# Side-chain swaps in a nanobody against shikimate kinase

The binder covers a patch of shikimate kinase where the N-terminal segment, neighbouring strands and the ends of helices meet the C-terminus. Methionine, valine, leucine and isoleucine side chains make much of this surface nonpolar, with histidines, aspartates and exposed backbone alongside them.

Target sequence: MNGKPMNVILVGYRGTGKSEVGRLLAGKLGLTVVSLDAELVKKAGKAVPEIVAERGWPGFRDLEEEIVRQFAAQQDQVIDCGGGVIEREANFEPLRNAGIVIWLKAKPETIVNRIGGDDQRPSLTGTSSFTDEVVEVLRRRTPLYQRIAHHEIDTDNVMPAKIADEIVDLI

Starting nanobody (VHH, 116 residues): QLQLVESGGGLVQAGGSMRLSCAASGTISFYTMGWHRQAPGKQRELVAKIWIRNAKYDDSVKGRFTISRDNTKNTVYLQMNSLKVEDTAVYYCAALDLVQGRKQYWGQGTQVTVSS

Predicted complex (target, then binder):
Amino acid sequence: MNGKPMNVILVGYRGTGKSEVGRLLAGKLGLTVVSLDAELVKKAGKAVPEIVAERGWPGFRDLEEEIVRQFAAQQDQVIDCGGGVIEREANFEPLRNAGIVIWLKAKPETIVNRIGGDDQRPSLTGTSSFTDEVVEVLRRRTPLYQRIAHHEIDTDNVMPAKIADEIVDLI
Amino acid sequence: QLQLVESGGGLVQAGGSMRLSCAASGTISFYTMGWHRQAPGKQRELVAKIWIRNAKYDDSVKGRFTISRDNTKNTVYLQMNSLKVEDTAVYYCAALDLVQGRKQYWGQGTQVTVSS
Repeated sequence: MNGKPMNVILVGYRGTGKSEVGRLLAGKLGLTVVSLDAELVKKAGKAVPEIVAERGWPGFRDLEEEIVRQFAAQQDQVIDCGGGVIEREANFEPLRNAGIVIWLKAKPETIVNRIGGDDQRPSLTGTSSFTDEVVEVLRRRTPLYQRIAHHEIDTDNVMPAKIADEIVDLI
Repeated sequence: QLQLVESGGGLVQAGGSMRLSCAASGTISFYTMGWHRQAPGKQRELVAKIWIRNAKYDDSVKGRFTISRDNTKNTVYLQMNSLKVEDTAVYYCAALDLVQGRKQYWGQGTQVTVSS
């Protein structure tokens, strides 16, 4: 840990309770919670789907990179990263140098149960079931989450409040 | 290798106050710093810890003890007020490196004796 910024950085796929854990954790630690997706939306003046429609995923990732650098240079935050923050290699060192990176992880079935059902068919590709998309995205991203994280916490069958307490005990 | 040296222990009457200091050989700003104690015949136990500005205390010392840190001096303090005979123990400074595999560094300890 070279710099002076001390933050808690949460990474993980959607549906792991990351945002609620971040909010609770920030309260327990007396830190500011920061949602990088919310800050990106504020900077762009548009919702994420509109940003992606206009600029594509590469353009969204460019904005995300800028937001990562901005907030990684600050301190006393719980930083709630978007699920795809690890898609850009350029984000790894700034985040790891900004504090303690914690991966909140869950099994695909847990994520599906928390954020979707069979009659809900969101798709990144438009061709896969929601369940199949979660499995495939997690298979690809898991090594990246493992590489960026200093610590891992399983969220399966654990309430966000208990996860926040676990993080406080870890620290 | 971080080195920790405690000072400020000694004999104090019940109801009195004492301040312990822990000098570190290097930068402590990103460590979780803590005080542990070991009473005769008992296991070492956490008394207080602090990460950034967030402090946590064992229930037996809440409201009586205060942990603080001065990162510019690489020093951690434990202010102990309203001391009880039960607070008699060897007090150890500890540093926990959450980035480097939760490596923990310990001082040599300082004796605190509370007489009735």

Residues are numbered sequentially along each chain, not by an antibody scheme. All three of the binder's recognition loops, CDR1, CDR2 and CDR3, reach the patch. Every structure and change in binding described here is computed, not measured. Each trial makes one swap in the baseline, the best design up to that point.

## Trial 1: lysine in place of Arg53

Arg53, in the binder's CDR2, forms a salt bridge with target Asp76. Lysine in its place is predicted to leave the nanobody an about equally good binder, and the baseline keeps arginine. The lysine only grazes Asp76, which suggests that a close salt bridge adds little here.

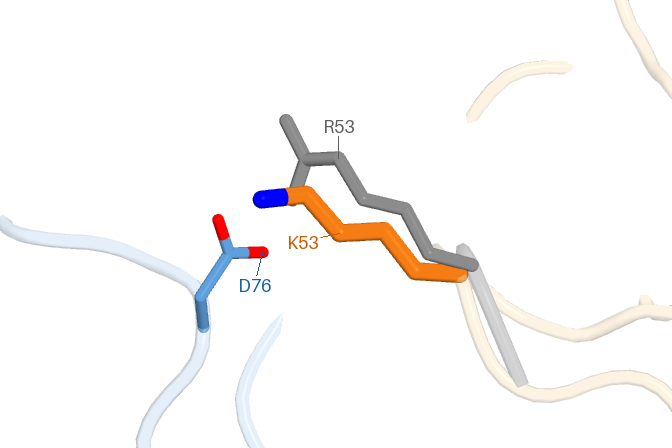
Lysine (orange) in place of binder Arg53 (gray), with target Asp76 (blue). Only one of the repeated predictions is pictured each time, with dashes for its possible hydrogen bonds; the discussion ignores those that don't recur across predictions.

## Trial 2: aspartate in place of Arg53

Aspartate in place of binder Arg53 reverses the charge facing target Asp76. The swap probably impairs binding, according to the prediction, and is set aside. The variant has no reliably modelled position on the target, so its contacts are unknown, although repulsion between the carboxylates is a plausible cause.

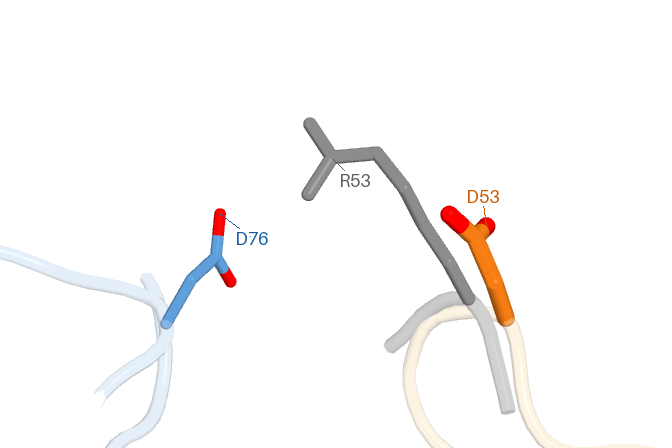
Aspartate in place of binder Arg53, with target Asp76.

## Trial 3: arginine in place of Trp51

Binder Trp51, also in CDR2, rests against target Met6, Val8 and Ile171. The arginine variant is computed to have lower affinity, so the baseline stands. Its placement on the target is uncertain. A charged group is probably costly to bury among these nonpolar side chains, which cannot replace the water it must shed.

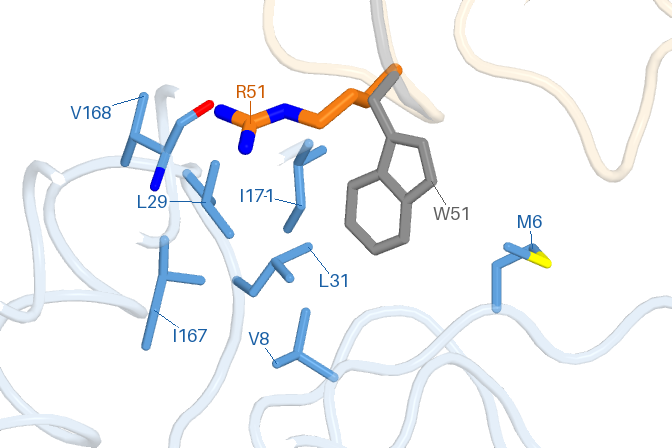
Arginine in place of binder Trp51, laid onto the earlier design's pose, with target residues including Met6, Val8, Leu29 and Ile171.

## Trial 4: tyrosine in place of Asn54

Asn54, in the binder's CDR2, hydrogen-bonds to the backbone of target Lys28 and touches Leu29. Introduced into the baseline, tyrosine greatly boosts predicted binding, and this variant becomes the new baseline.

Tyr54 gives up the hydrogen bond and lies against target Leu29 and Val168. Its ring probably helps by covering nonpolar surface across two helices, which the small, polar asparagine cannot span.

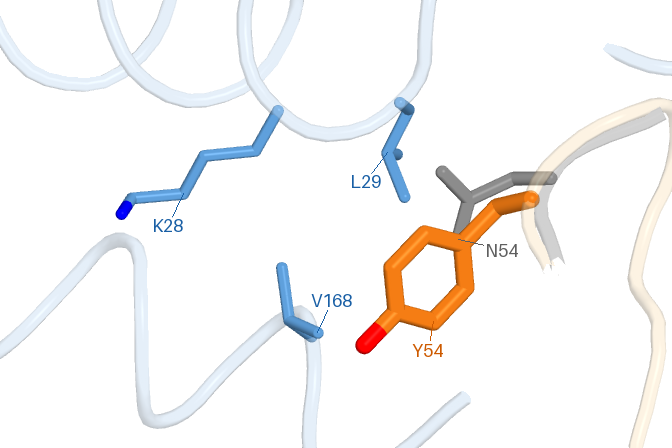
Tyrosine in place of binder Asn54, with target Lys28, Leu29 and Val168.

## Trial 5: arginine in place of Tyr54

Binder Tyr54 now bridges target Leu29 and Val168. Arginine in its place leaves a far weaker binder in the prediction, and tyrosine stays.

Arg54 reaches Leu29 but not Val168. Nearby, binder Trp51 loses target Leu29, binder Ile52 loses target Leu31, and binder Arg53 loses its hydrogen bond to the backbone of target Gly30. The tyrosine ring therefore seems to help seat the rest of CDR2.

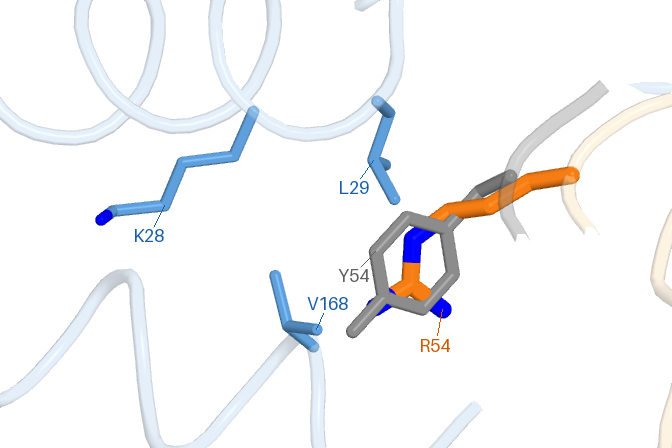
Arginine in place of binder Tyr54, with target Lys28, Leu29 and Val168.

## Trial 6: phenylalanine in place of Trp51

In the current baseline, binder Trp51 sits among target Met6, Val8, Leu29, Ile100 and Ile171. Phenylalanine in its place is expected to improve binding by a large margin, and it joins Tyr54 in the baseline.

Phe51 touches the same target residues. Elsewhere, binder Phe30 gains contact with target Asn97 and Gly99, and binder Ile52 with target Asp76. The smaller, wholly nonpolar ring may fit this site more easily and let the surrounding loops settle.

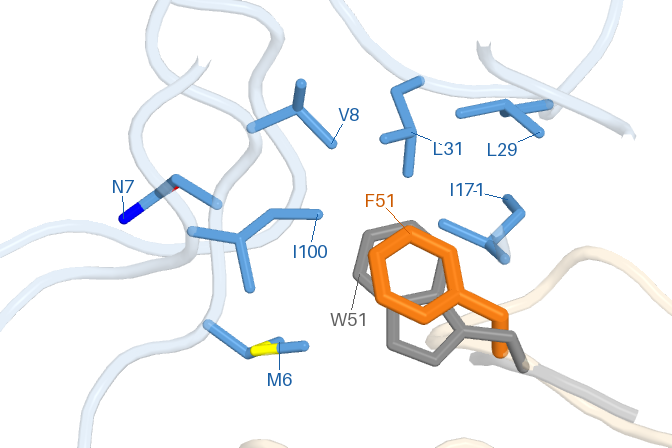
Phenylalanine in place of binder Trp51, with target residues including Met6, Val8, Leu29, Ile100 and Ile171.

## Trial 7: asparagine in place of Phe30

Phe30, in the binder's CDR1, lies over target Met6, Asn97, Ala98 and Gly99. The asparagine variant roughly preserves computed affinity and is not carried forward. Asn30 only brushes target Lys4 and Met6, and binder Phe51 loses target Ile100. Despite its broad footprint, the ring at position 30 appears to contribute little.

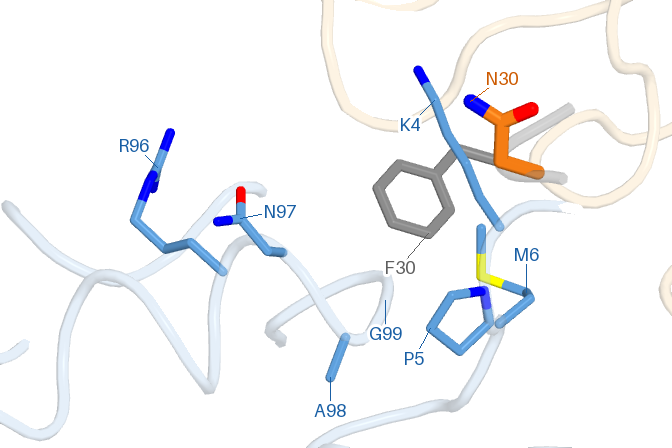
Asparagine in place of binder Phe30, with target Lys4 to Met6 and Arg96 to Gly99.

## Trial 8: tyrosine in place of Arg53

Binder Arg53 now hydrogen-bonds to the backbone of target Gly30 and leans on Asp76. Swapping in tyrosine does not appreciably alter predicted binding, and the baseline is unchanged. Tyr53 contacts target Leu31 and Asp76 and hydrogen-bonds to the latter, while binder Ile52 loses Asp76. The gains and losses may simply balance.

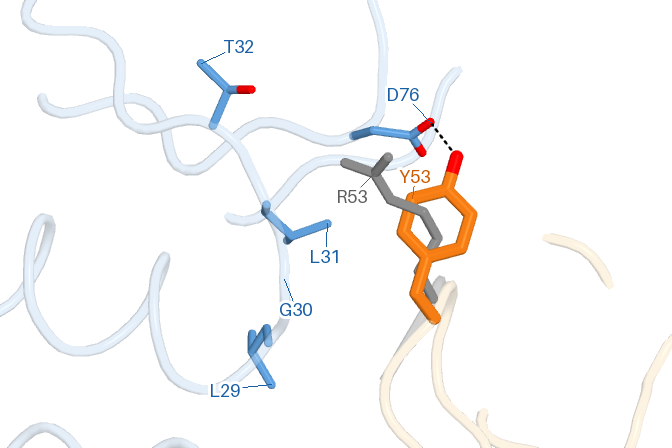
Tyrosine in place of binder Arg53, with target residues including Gly30, Leu31 and Asp76.

## Trial 9: arginine in place of Thr32

Thr32, in the binder's CDR1, hydrogen-bonds to the backbone of Ile171, the target's last residue. Arginine here is modelled to leave a much weaker binder, so threonine stays.

Arg32 also bonds to that backbone, but binder Phe51 loses target Leu29. These contacts alone do not explain so large a drop. One possibility is that the long side chain crowds a space suited to a short one.

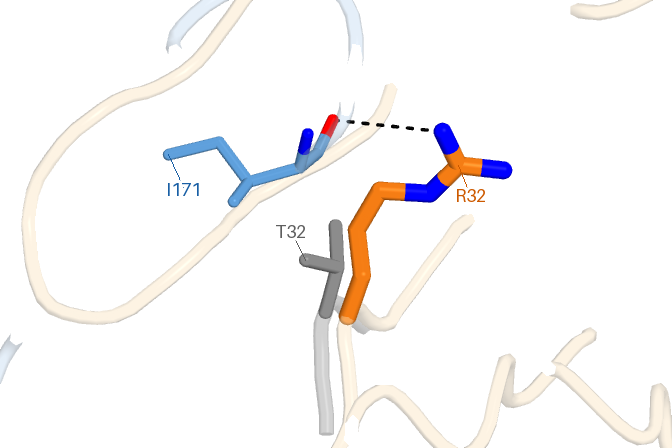
Arginine in place of binder Thr32, with target Ile171.

## Trial 10: aspartate in place of Lys49

Lys49, in the binder's CDR2, makes only glancing contact with target Ile171 in the baseline. Aspartate in its place is predicted to impair binding and is not kept.

Asp49 has no persistent partner on the target, although binder Tyr54 gains target Lys28. The cause may be electrostatic, since target Asp169 and the C-terminus lie nearby and could repel an acid without touching it.

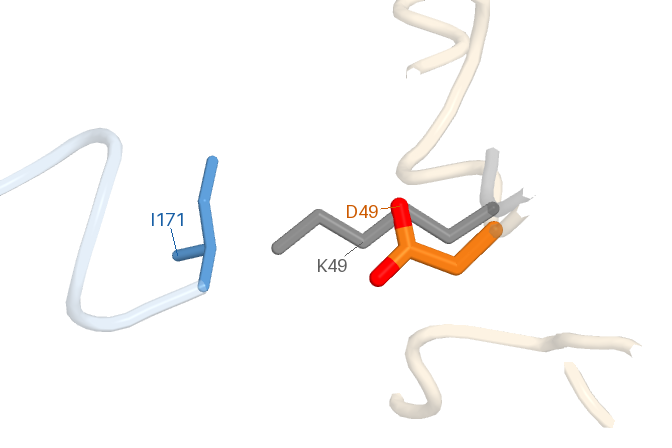
Aspartate in place of binder Lys49, with target Ile171.

## Trial 11: leucine in place of Phe30

Leucine in place of binder Phe30 removes the ring covering target Met6 and Asn97 to Gly99 but keeps the position nonpolar. The variant's predicted affinity is about the same, and the baseline stands.

Leu30 meets target Gly99 and Ile100. Binder Ser29 and Ile52 gain target Met6 and Asn7 respectively, while binder Phe51 loses target Met6 and Leu29. The packing seems to redistribute without net benefit.

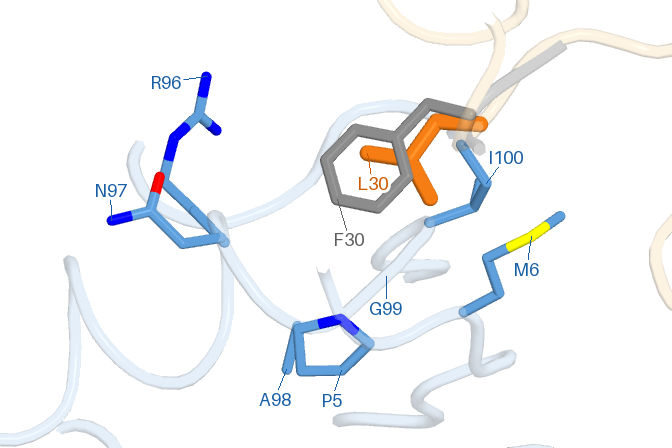
Leucine in place of binder Phe30, with target Pro5, Met6 and Arg96 to Ile100.

## Trial 12: tyrosine in place of Val99

Val99, in the binder's CDR3, touches target Ile100 and His150. Placed in the baseline, tyrosine leaves computed binding essentially unaltered, and valine is retained.

Tyr99 keeps those partners, adds target Met6 and Gly99, and hydrogen-bonds to the Gly99 backbone. Binder Lys49 gains a hydrogen bond to the backbone of target Val168, and binder Lys56 a salt bridge with target Asp169. However, binder Phe30 loses target Asn97 and Gly99, and binder Phe51 loses target Ile100. The larger ring probably takes over surface that its neighbours already cover.

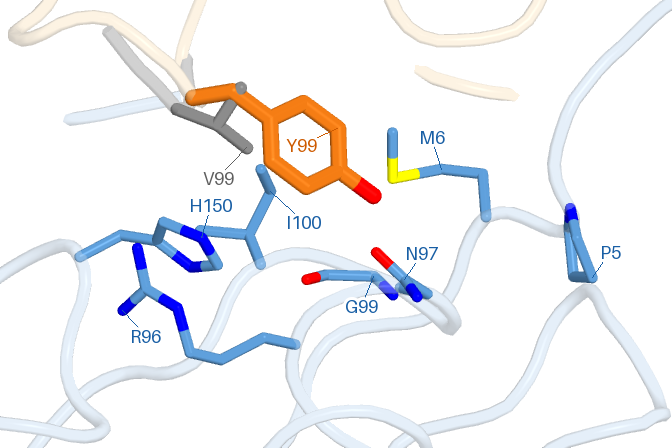
Tyrosine in place of binder Val99, with target residues including Met6, Gly99, Ile100 and His150.

## Trial 13: threonine in place of Ser29

Ser29, in the binder's CDR1, skims target Gly3, Lys4 and Met6. Threonine is expected to leave a comparably good binder and is not adopted. Thr29 rests more fully on Met6, but an extra methyl group at the rim probably buries too little surface to matter.

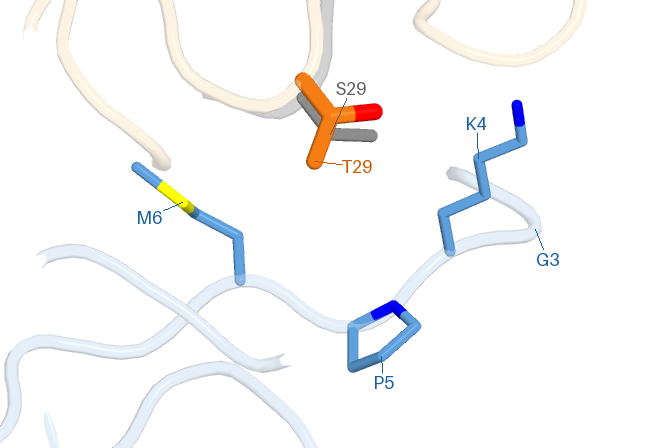
Threonine in place of binder Ser29, with target Gly3, Lys4, Pro5 and Met6.

## Trial 14: phenylalanine in place of Leu98

Leu98, in the binder's CDR3, sits against target Ile100 and Ile171, and its backbone hydrogen-bonds to target His151. Phenylalanine here is predicted to impair binding severely, so leucine stays.

Phe98 keeps these interactions. Binder Tyr54 gains target Lys28 and binder Lys56 forms a salt bridge with target Asp169, while binder Phe30 and Phe51 lose target Gly99 and Ile100 respectively. The same losses carry no net cost in trial 12, so they are an incomplete explanation. The rigid, bulkier ring may fit poorly in the space that leucine fills.

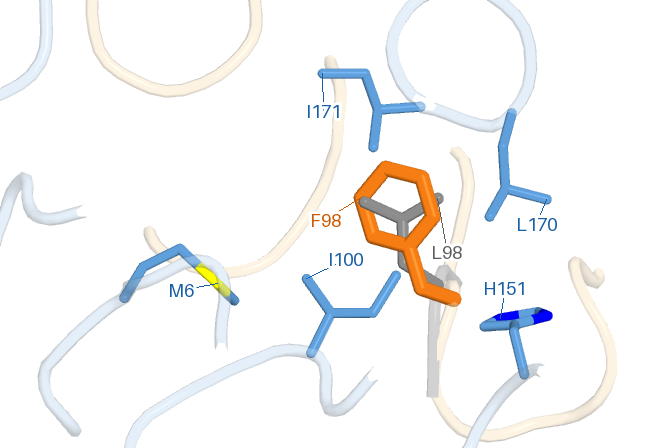
Phenylalanine in place of binder Leu98, with target residues including Ile100, His151 and Ile171.

## Trial 15: valine in place of Arg53

Valine in place of binder Arg53 removes the long side chain that reaches target Gly30 and Asp76. The variant is modelled as roughly preserving affinity, and the baseline is retained. Val53 has only faint contact with target Leu29, Gly30, Leu31 and Asp76, while binder Ile52 gains target Asn7. Neither the arginine's charge nor its hydrogen bond appears essential.

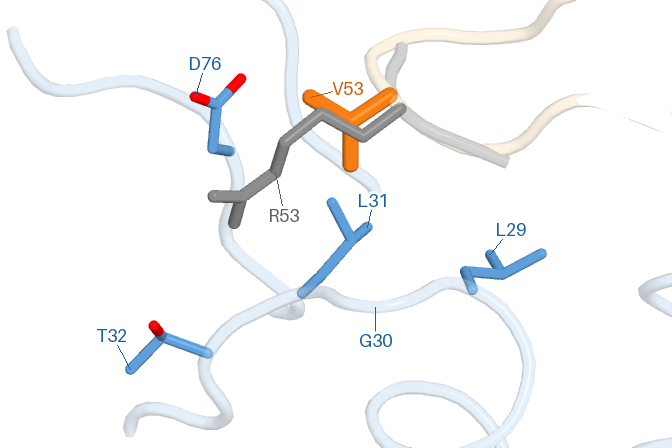
Valine in place of binder Arg53, with target residues including Leu29, Gly30, Leu31 and Asp76.

## Trial 16: glutamate in place of Phe30

Glutamate in place of binder Phe30 puts an acid where the ring meets target Met6 and Asn97 to Gly99. The swap makes little difference to predicted binding and is not carried forward. Glu30 scarcely reaches target Lys4 and Met6, and its charge can probably remain in water.

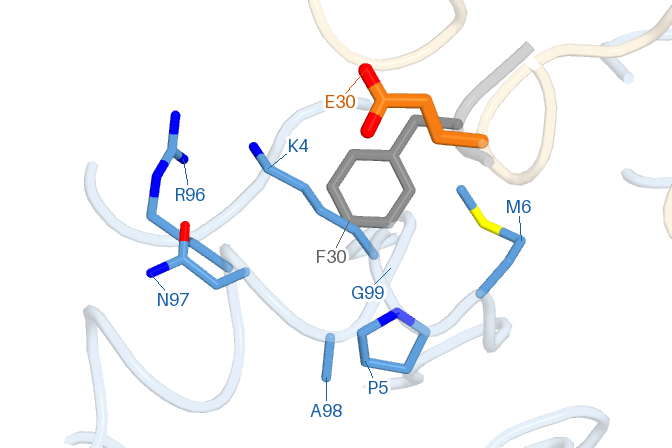
Glutamate in place of binder Phe30, with target Lys4 to Met6 and Arg96 to Gly99.

## The final design: phenylalanine in place of Trp51 and tyrosine in place of Asn54

The best design overall is the baseline from trial 6. It is predicted to bind far better than the starting nanobody, and its interface is modelled with confidence.

Final sequence: QLQLVESGGGLVQAGGSMRLSCAASGTISFYTMGWHRQAPGKQRELVAKIFIRYAKYDDSVKGRFTISRDNTKNTVYLQMNSLKVEDTAVYYCAALDLVQGRKQYWGQGTQVTVSS

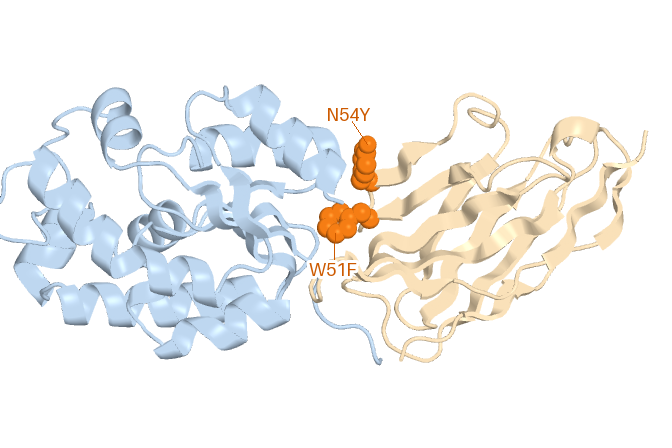
The final complex, with the target pale blue, the binder pale orange and the changed side chains, Phe51 and Tyr54, as orange spheres.

## What this target wants from a binder

The predictions favor nonpolar side chains of well-matched size at the centre of the interface. Binder position 51 does best with phenylalanine among target Met6, Val8, Leu29, Ile100 and Ile171. Position 54 favors tyrosine across target Leu29 and Val168, and position 98 leucine against target Ile100 and Ile171. The short, polar binder Thr32 suits the target's C-terminus. Binder Ile52 and Arg102 also line the interface, the latter against target His151 and Leu170, but no swap tests them.

The predictions disfavor arginine at binder positions 32, 51 and 54, aspartate at 49 and 53, and the extra bulk of tryptophan at 51 or phenylalanine at 98. Positions 29, 30 and 99 accept the alternatives tried, as does 53 apart from aspartate, but new contacts at these sites bring no clear predicted gain.